The target is a DUF1801 domain-containing protein from Bacillales.

Target sequence: MFQAAARQPLFSFRMDLCISAQGVKMDPIREVIETLREIAKANMPGAHEFVYHDAINYKLHEASNRWICYITAHKNYVRLEFYFGANLSDPQKLLQGTGRRMRHVKIKTAEEARADEVAELIRQAWAEAQPIPADSPNENGLF

Starting minibinder: QNAEEAEVLSNAGSMTIVDAEVIIDFLEDLVEAFKDSNPKKYKELKEDLKLIKKIYKKLKKKAQ

This is the structural model for those sequences.
Amino acid sequence: MFQAAARQPLFSFRMDLCISAQGVKMDPIREVIETLREIAKANMPGAHEFVYHDAINYKLHEASNRWICYITAHKNYVRLEFYFGANLSDPQKLLQGTGRRMRHVKIKTAEEARADEVAELIRQAWAEAQPIPADSPNENGLF
Amino acid sequence: QNAEEAEVLSNAGSMTIVDAEVIIDFLEDLVEAFKDSNPKKYKELKEDLKLIKKIYKKLKKKAQ
Repeated sequence: MFQAAARQPLFSFRMDLCISAQGVKMDPIREVIETLREIAKANMPGAHEFVYHDAINYKLHEASNRWICYITAHKNYVRLEFYFGANLSDPQKLLQGTGRRMRHVKIKTAEEARADEVAELIRQAWAEAQPIPADSPNENGLF
Repeated sequence: QNAEEAEVLSNAGSMTIVDAEVIIDFLEDLVEAFKDSNPKKYKELKEDLKLIKKIYKKLKKKAQ
């Protein structure tokens, strides 16, 4: 059986990404992308992954307008872009970029993608994106 | 054009100013990536950018 028939759009999404890696993208770049998708899934439980203009995007959930980060493939590296990267704690100075708020990490290997610091940046971005629960006792907590 | 605006305006009911700025930031990043290498993709990006900027301007005016 083809994997997870209920997730056919997600599978097609992954296959489309592989096709988009045609030409100048090598197996190492594809490996980085797949590794980052695994790390994103593990560190943003419940996030909605979607493709828009050949970039892999993550938002809070399917109905949300709250976008968190995205992945783009380049010839010799992958960019992991954080929409609010300027807000992230980055003691290892992985983040690059001069925009008002957006920052990125350049990742060349699956080993680099697995660095704890990359996962930590993703966890921080995920935590920042969380909404204030309706029953929050102080607007930012519980109840 | 009108169908696309209605679809985006449908989402704009829940979209914040910052949400729109994020989409603008994304599209501007990709415009730079494709402007010299993929004319079709560049044009598609510019069209979406025009649409979201229109929504952004409306959101900014309502917040004033």

Every structure, and every judgment that binding rises, falls or holds, is computed rather than measured.

The first step changes the binder from E to R at position 21 and D to R at position 29. The old acids pair with the target's R101 and R79, respectively. Carrying both substitutions, the binder is predicted to attach about as firmly, and the start remains the running best. Each arginine now faces a positive charge, but position 29 gains a salt bridge to target E81, which may compensate.

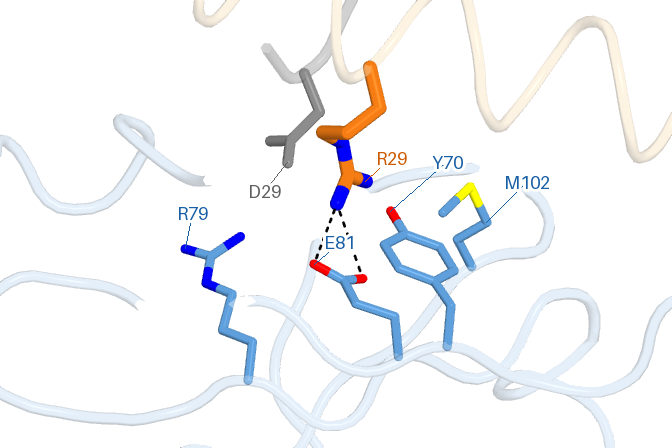
D to R at position 29, old side chain gray and new orange, with target Y70, R79, E81 and M102 in blue. Here and below, any dashes link polar atoms that lie close in one sampled model; the text follows the consensus of the predictions, so the two can differ.

Step 2 combines V to S at position 18, D to L at position 25 and D to T at position 48. The valine touches target F84, aspartate 25 pairs with R101, and aspartate 48 hydrogen-bonds to Y52 and H53. Under these substitutions, predicted affinity goes down. The binder shifts and all those contacts give way to others, so no single loss can be blamed.

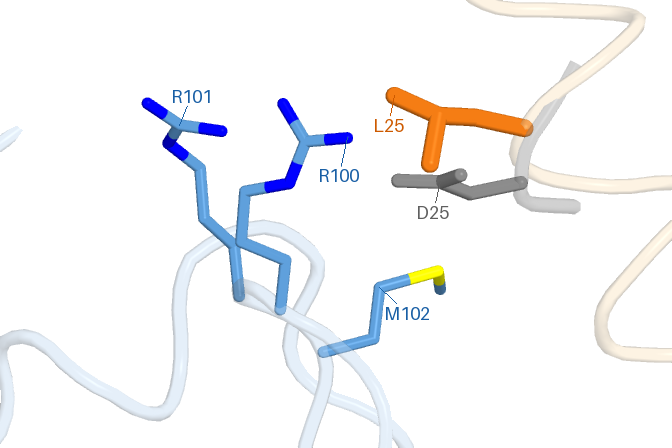
D to L at position 25, with target R100, R101 and M102.

Step 3 makes E to D at position 21, shortening the acid paired with target R101. In this variant, the modelled bond is about as strong as in the running best, which stays unchanged. Aspartate reaches both R100 and R101 on the target, suggesting that either acid length suits this basic loop.

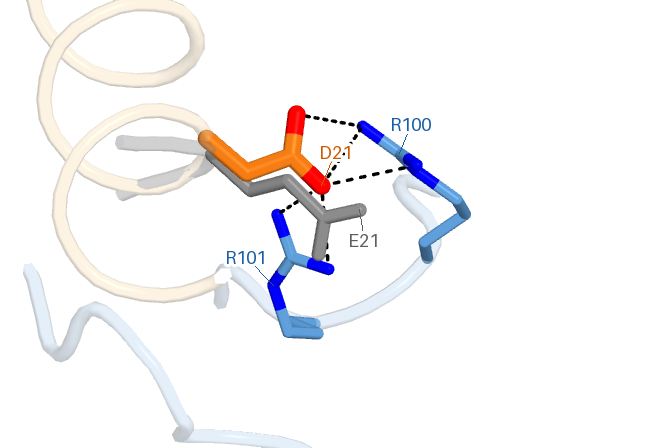
E to D at position 21, with target R100 and R101.

Step 4 makes E to A at position 5, a first-helix site without steady target contact. The variant is expected to associate more readily and becomes the running best. Binder E4 now rests against target Y52, but the alanine makes no lasting contact, leaving the gain largely unexplained.

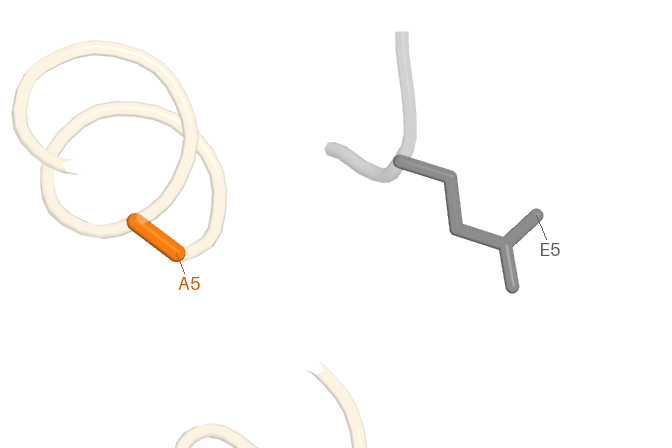
E to A at position 5, the old binder overlaid on the new pose, with no target residue near enough to draw.

Step 5 makes F to L at position 26, where the second helix sets a ring among target Y52, A55, W67, Y70 and Y83. If this substitution is made, the binder is predicted to bind worse. Leucine keeps the aromatic neighbors but misses A55, probably filling the pocket less completely.

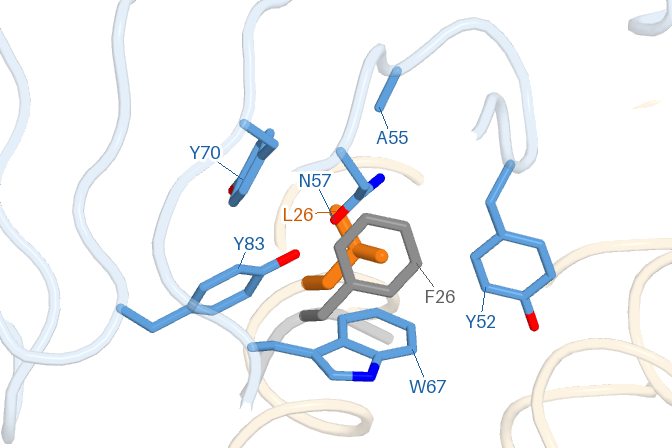
F to L at position 26, with target Y52, A55, N57, W67, Y70 and Y83.

Step 6 combines E to W at position 21, V to L at position 22 and F to Y at position 26. The glutamate pairs with target R101, the valine touches W67, Y83 and F84, and the phenylalanine occupies the pocket. With these substitutions, the modelled binder holds far less firmly. The salt bridge disappears, leucine keeps valine's partners, and tyrosine adds hydrogen bonds to target N57 and the Y52 backbone. Crowding, or the cost of burying a hydroxyl, may outweigh those bonds.

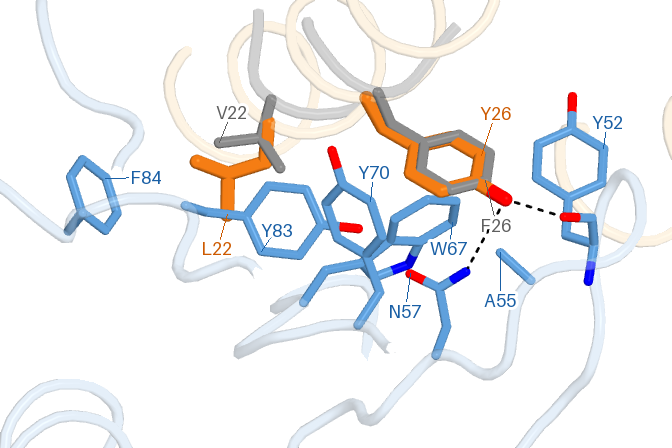
F to Y at position 26 and V to L at position 22, with target Y52, N57, W67, Y83 and F84.

Step 7 makes I to W at position 23 and K to H at position 41. The isoleucine lies against target W67, while the lysine touches H53 and pairs with D54. Carrying both, the binder is expected to attach far less firmly. Tryptophan also reaches target Y52 and histidine trades the salt bridge for hydrogen bonds, while binder V8 and N11 lose contacts. The bulky ring may displace the first helix.

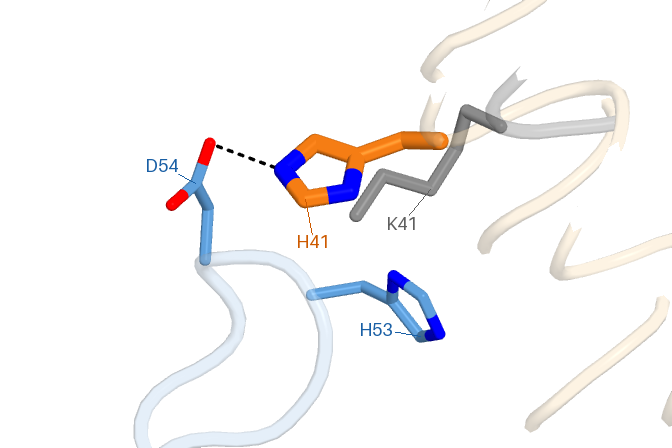
K to H at position 41, with target H53 and D54.

Step 8 makes I to L at position 23, against target W67, and D to F at position 48, which hydrogen-bonds to target Y52 and H53. Under this pair, computed affinity goes down. The pose changes, and both new residues merely graze Y52. Lost packing and lost hydrogen bonds are both plausible causes.

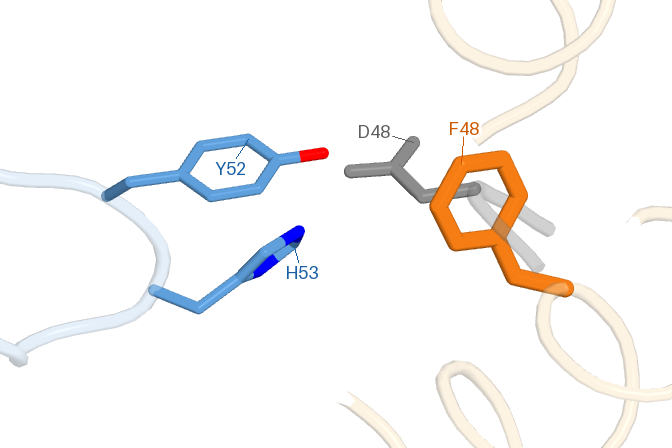
D to F at position 48, with target Y52 and H53.

Step 9 makes I to F at position 23 and D to V at position 25, replacing the residues that meet target W67 and target R101 and M102, respectively. In this variant, the predicted bond is far weaker than in the running best. Phenylalanine adds contact with Y52, valine keeps only M102, and the binder shifts, drawing its V22 off target W67. Extra bulk at position 23 may again disturb the fit.

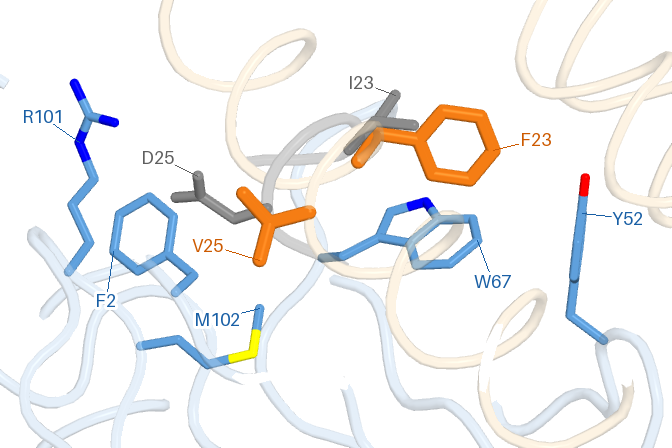
D to V at position 25 and I to F at position 23, with target Y52, W67, R101 and M102.

Step 10 makes V to W at position 22 and F to I at position 26, where both old residues touch target W67 and Y83. The variant is predicted to associate far less readily. In an altered pose, tryptophan reaches target R66 and A129, while isoleucine misses Y52, A55 and Y70. Reversing the small and large side chains probably spoils the match in shape.

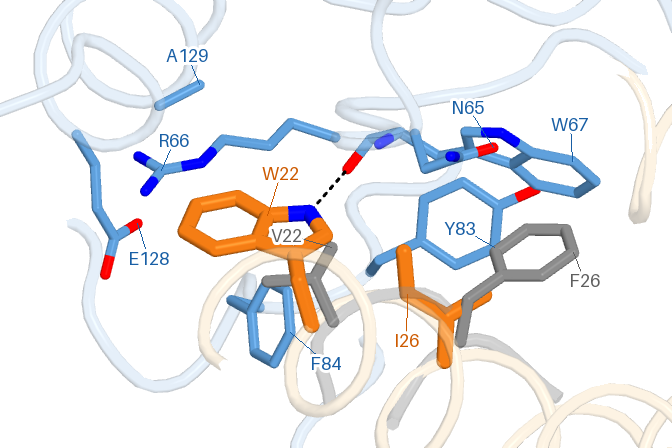
F to I at position 26 and V to W at position 22, the old binder overlaid on the new pose, with target R66, W67, Y83, F84 and A129.

Step 11 makes L to F at position 9, which lacks steady contact, and L to R at position 30, which touches target H53. If both are made, the binder is expected to bind better, and it becomes the running best. Phenylalanine only brushes target Y52, while arginine keeps the H53 contact and hydrogen-bonds to its backbone. Binder N2 also bonds to target H53 and D54, although binder D25 loses its salt bridge. A better grip on this target loop may explain the gain.

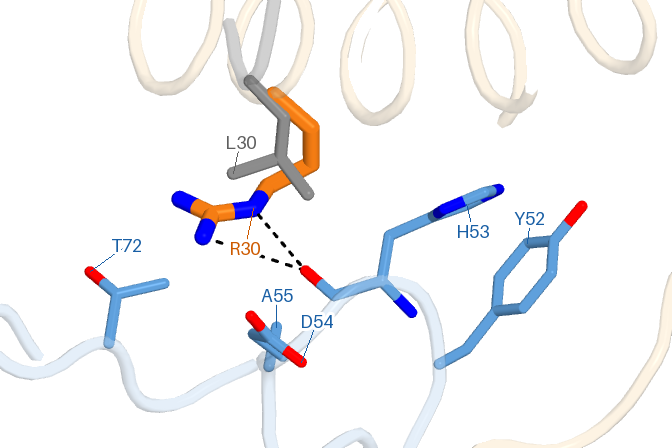
L to R at position 30, with target Y52, H53, D54, A55 and T72.

Step 12 makes A to D at position 33, which has no steady partner, and L to A at position 45, which touches target H53. With these, the modelled binder holds about as firmly, so neither is kept. Aspartate skims target H74 and R79, and alanine still meets H53. New contacts along the second helix may offset the hydrogen bonds that binder N2 loses.

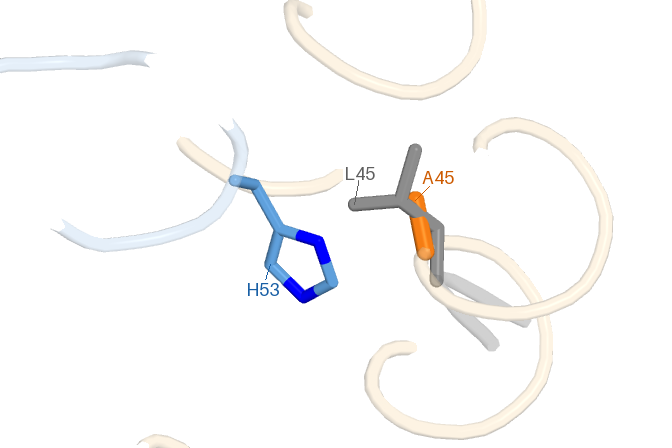
L to A at position 45, with target H53.

Step 13 combines N to E at position 2, A to E at position 3 and I to R at position 23. The asparagine bonds to target H53 and D54, the alanine backbone to V51, and the isoleucine touches W67. Carrying all three, the binder is predicted to attach less firmly. Arginine retains W67 and bonds to target N65, but neither glutamate keeps a steady contact, perhaps because target D54 repels them.

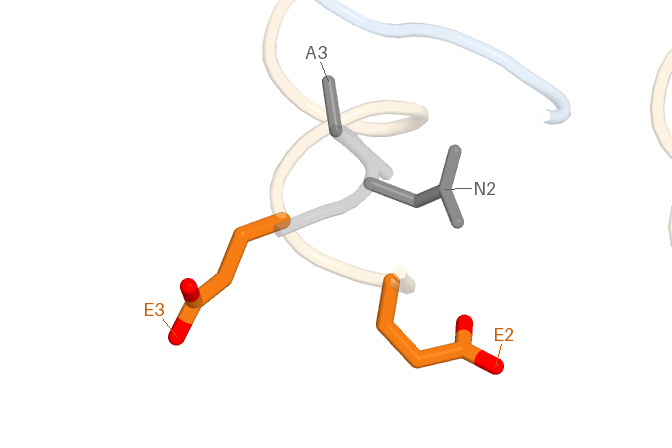
N to E at position 2 and A to E at position 3, the old binder overlaid on the new pose, with no target residue near enough to draw.

Step 14 makes D to P at position 25, which lightly touches target R101 and M102, and L to F at position 45, against target H53. Under these substitutions, predicted affinity goes down sharply. No reliable pose emerges, so contacts cannot explain the drop, though proline may disrupt the second helix.

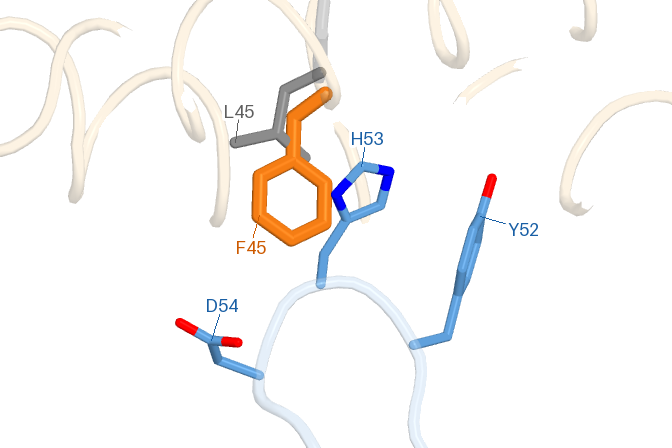
L to F at position 45, the variant overlaid on the earlier pose, with target Y52, H53 and D54.

Step 15 combines E to T at position 4, D to N at position 29 and L to A at position 45. The glutamate has no steady contact, the aspartate bonds to target Y70 near acidic E81, and the leucine touches H53. In this variant, the computed bond is stronger than in the running best, and all three substitutions are carried forward. Threonine and alanine touch the target only lightly, while binder V8, L27 and K41 gain packing. Asparagine preserves the Y70 bond without repelling E81, a likely contribution that no step isolates.

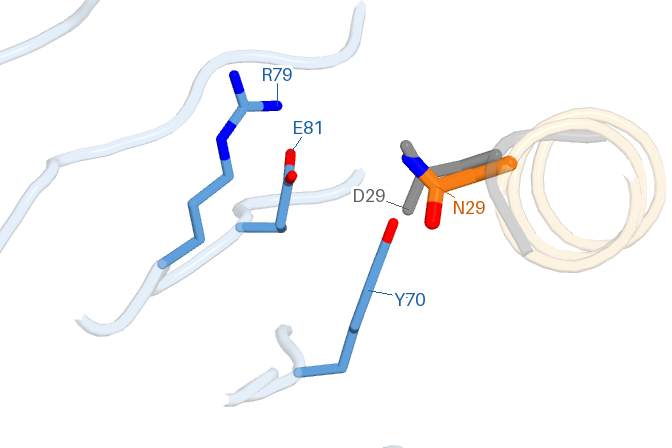
D to N at position 29, with target Y70, R79 and E81.

Step 16 makes A to G at position 3, whose backbone bonds to target V51, and D to A at position 25, which grazes target M102. The variant is expected to associate about as readily, and the running best stands. Both contacts persist, probably because neither needs the original side chain.

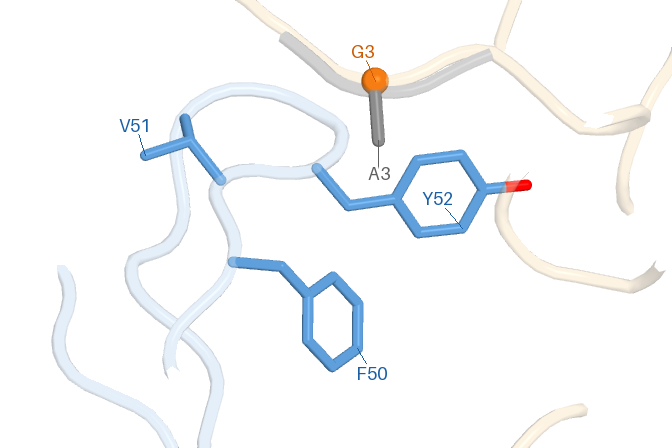
A to G at position 3, with target F50, V51 and Y52.

The overall best comes from step 15 and is predicted to bind far better than the start. Its substitutions give the binder T4, A5, F9, N29, R30 and A45.

Final sequence: QNATAAEVFSNAGSMTIVDAEVIIDFLENRVEAFKDSNPKKYKEAKEDLKLIKKIYKKLKKKAQ

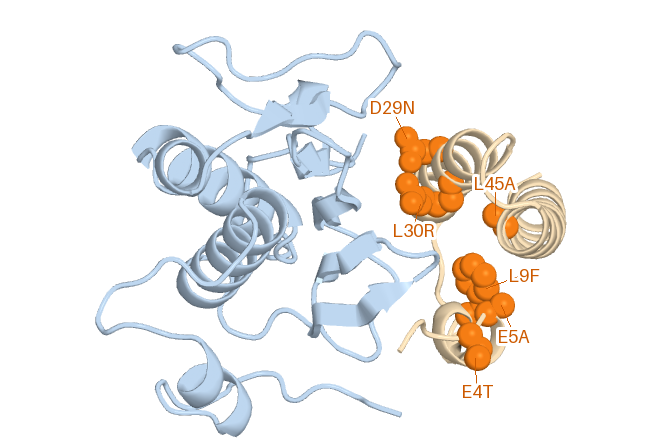
The whole final complex, target pale blue and binder pale orange, with side chains that differ from the start as orange spheres.

The predictions favor a closely fitted hydrophobic center on the binder's second helix: phenylalanine at position 26 in the target's aromatic pocket, a compact valine at 22 against target Y83 and F84, and isoleucine at 23 against target W67. Every variant altering these positions has weaker predicted binding, although only position 26 is tested alone.

Around that center, they favor polar partners for the target's Y52 to D54 stretch, supplied by binder N2, R30, K41 and D48, and a neutral hydrogen-bonding residue at 29 for target Y70. Position 21 accepts either acid, and positions 25 and 45 tolerate alanine. Mostly on the evidence of combined substitutions, the predictions disfavor large aromatics at 22 or 23, a hydroxyl or a smaller aliphatic side chain at 26, acids at 2 and 3, loss of the aspartate at 48, and proline within the second helix.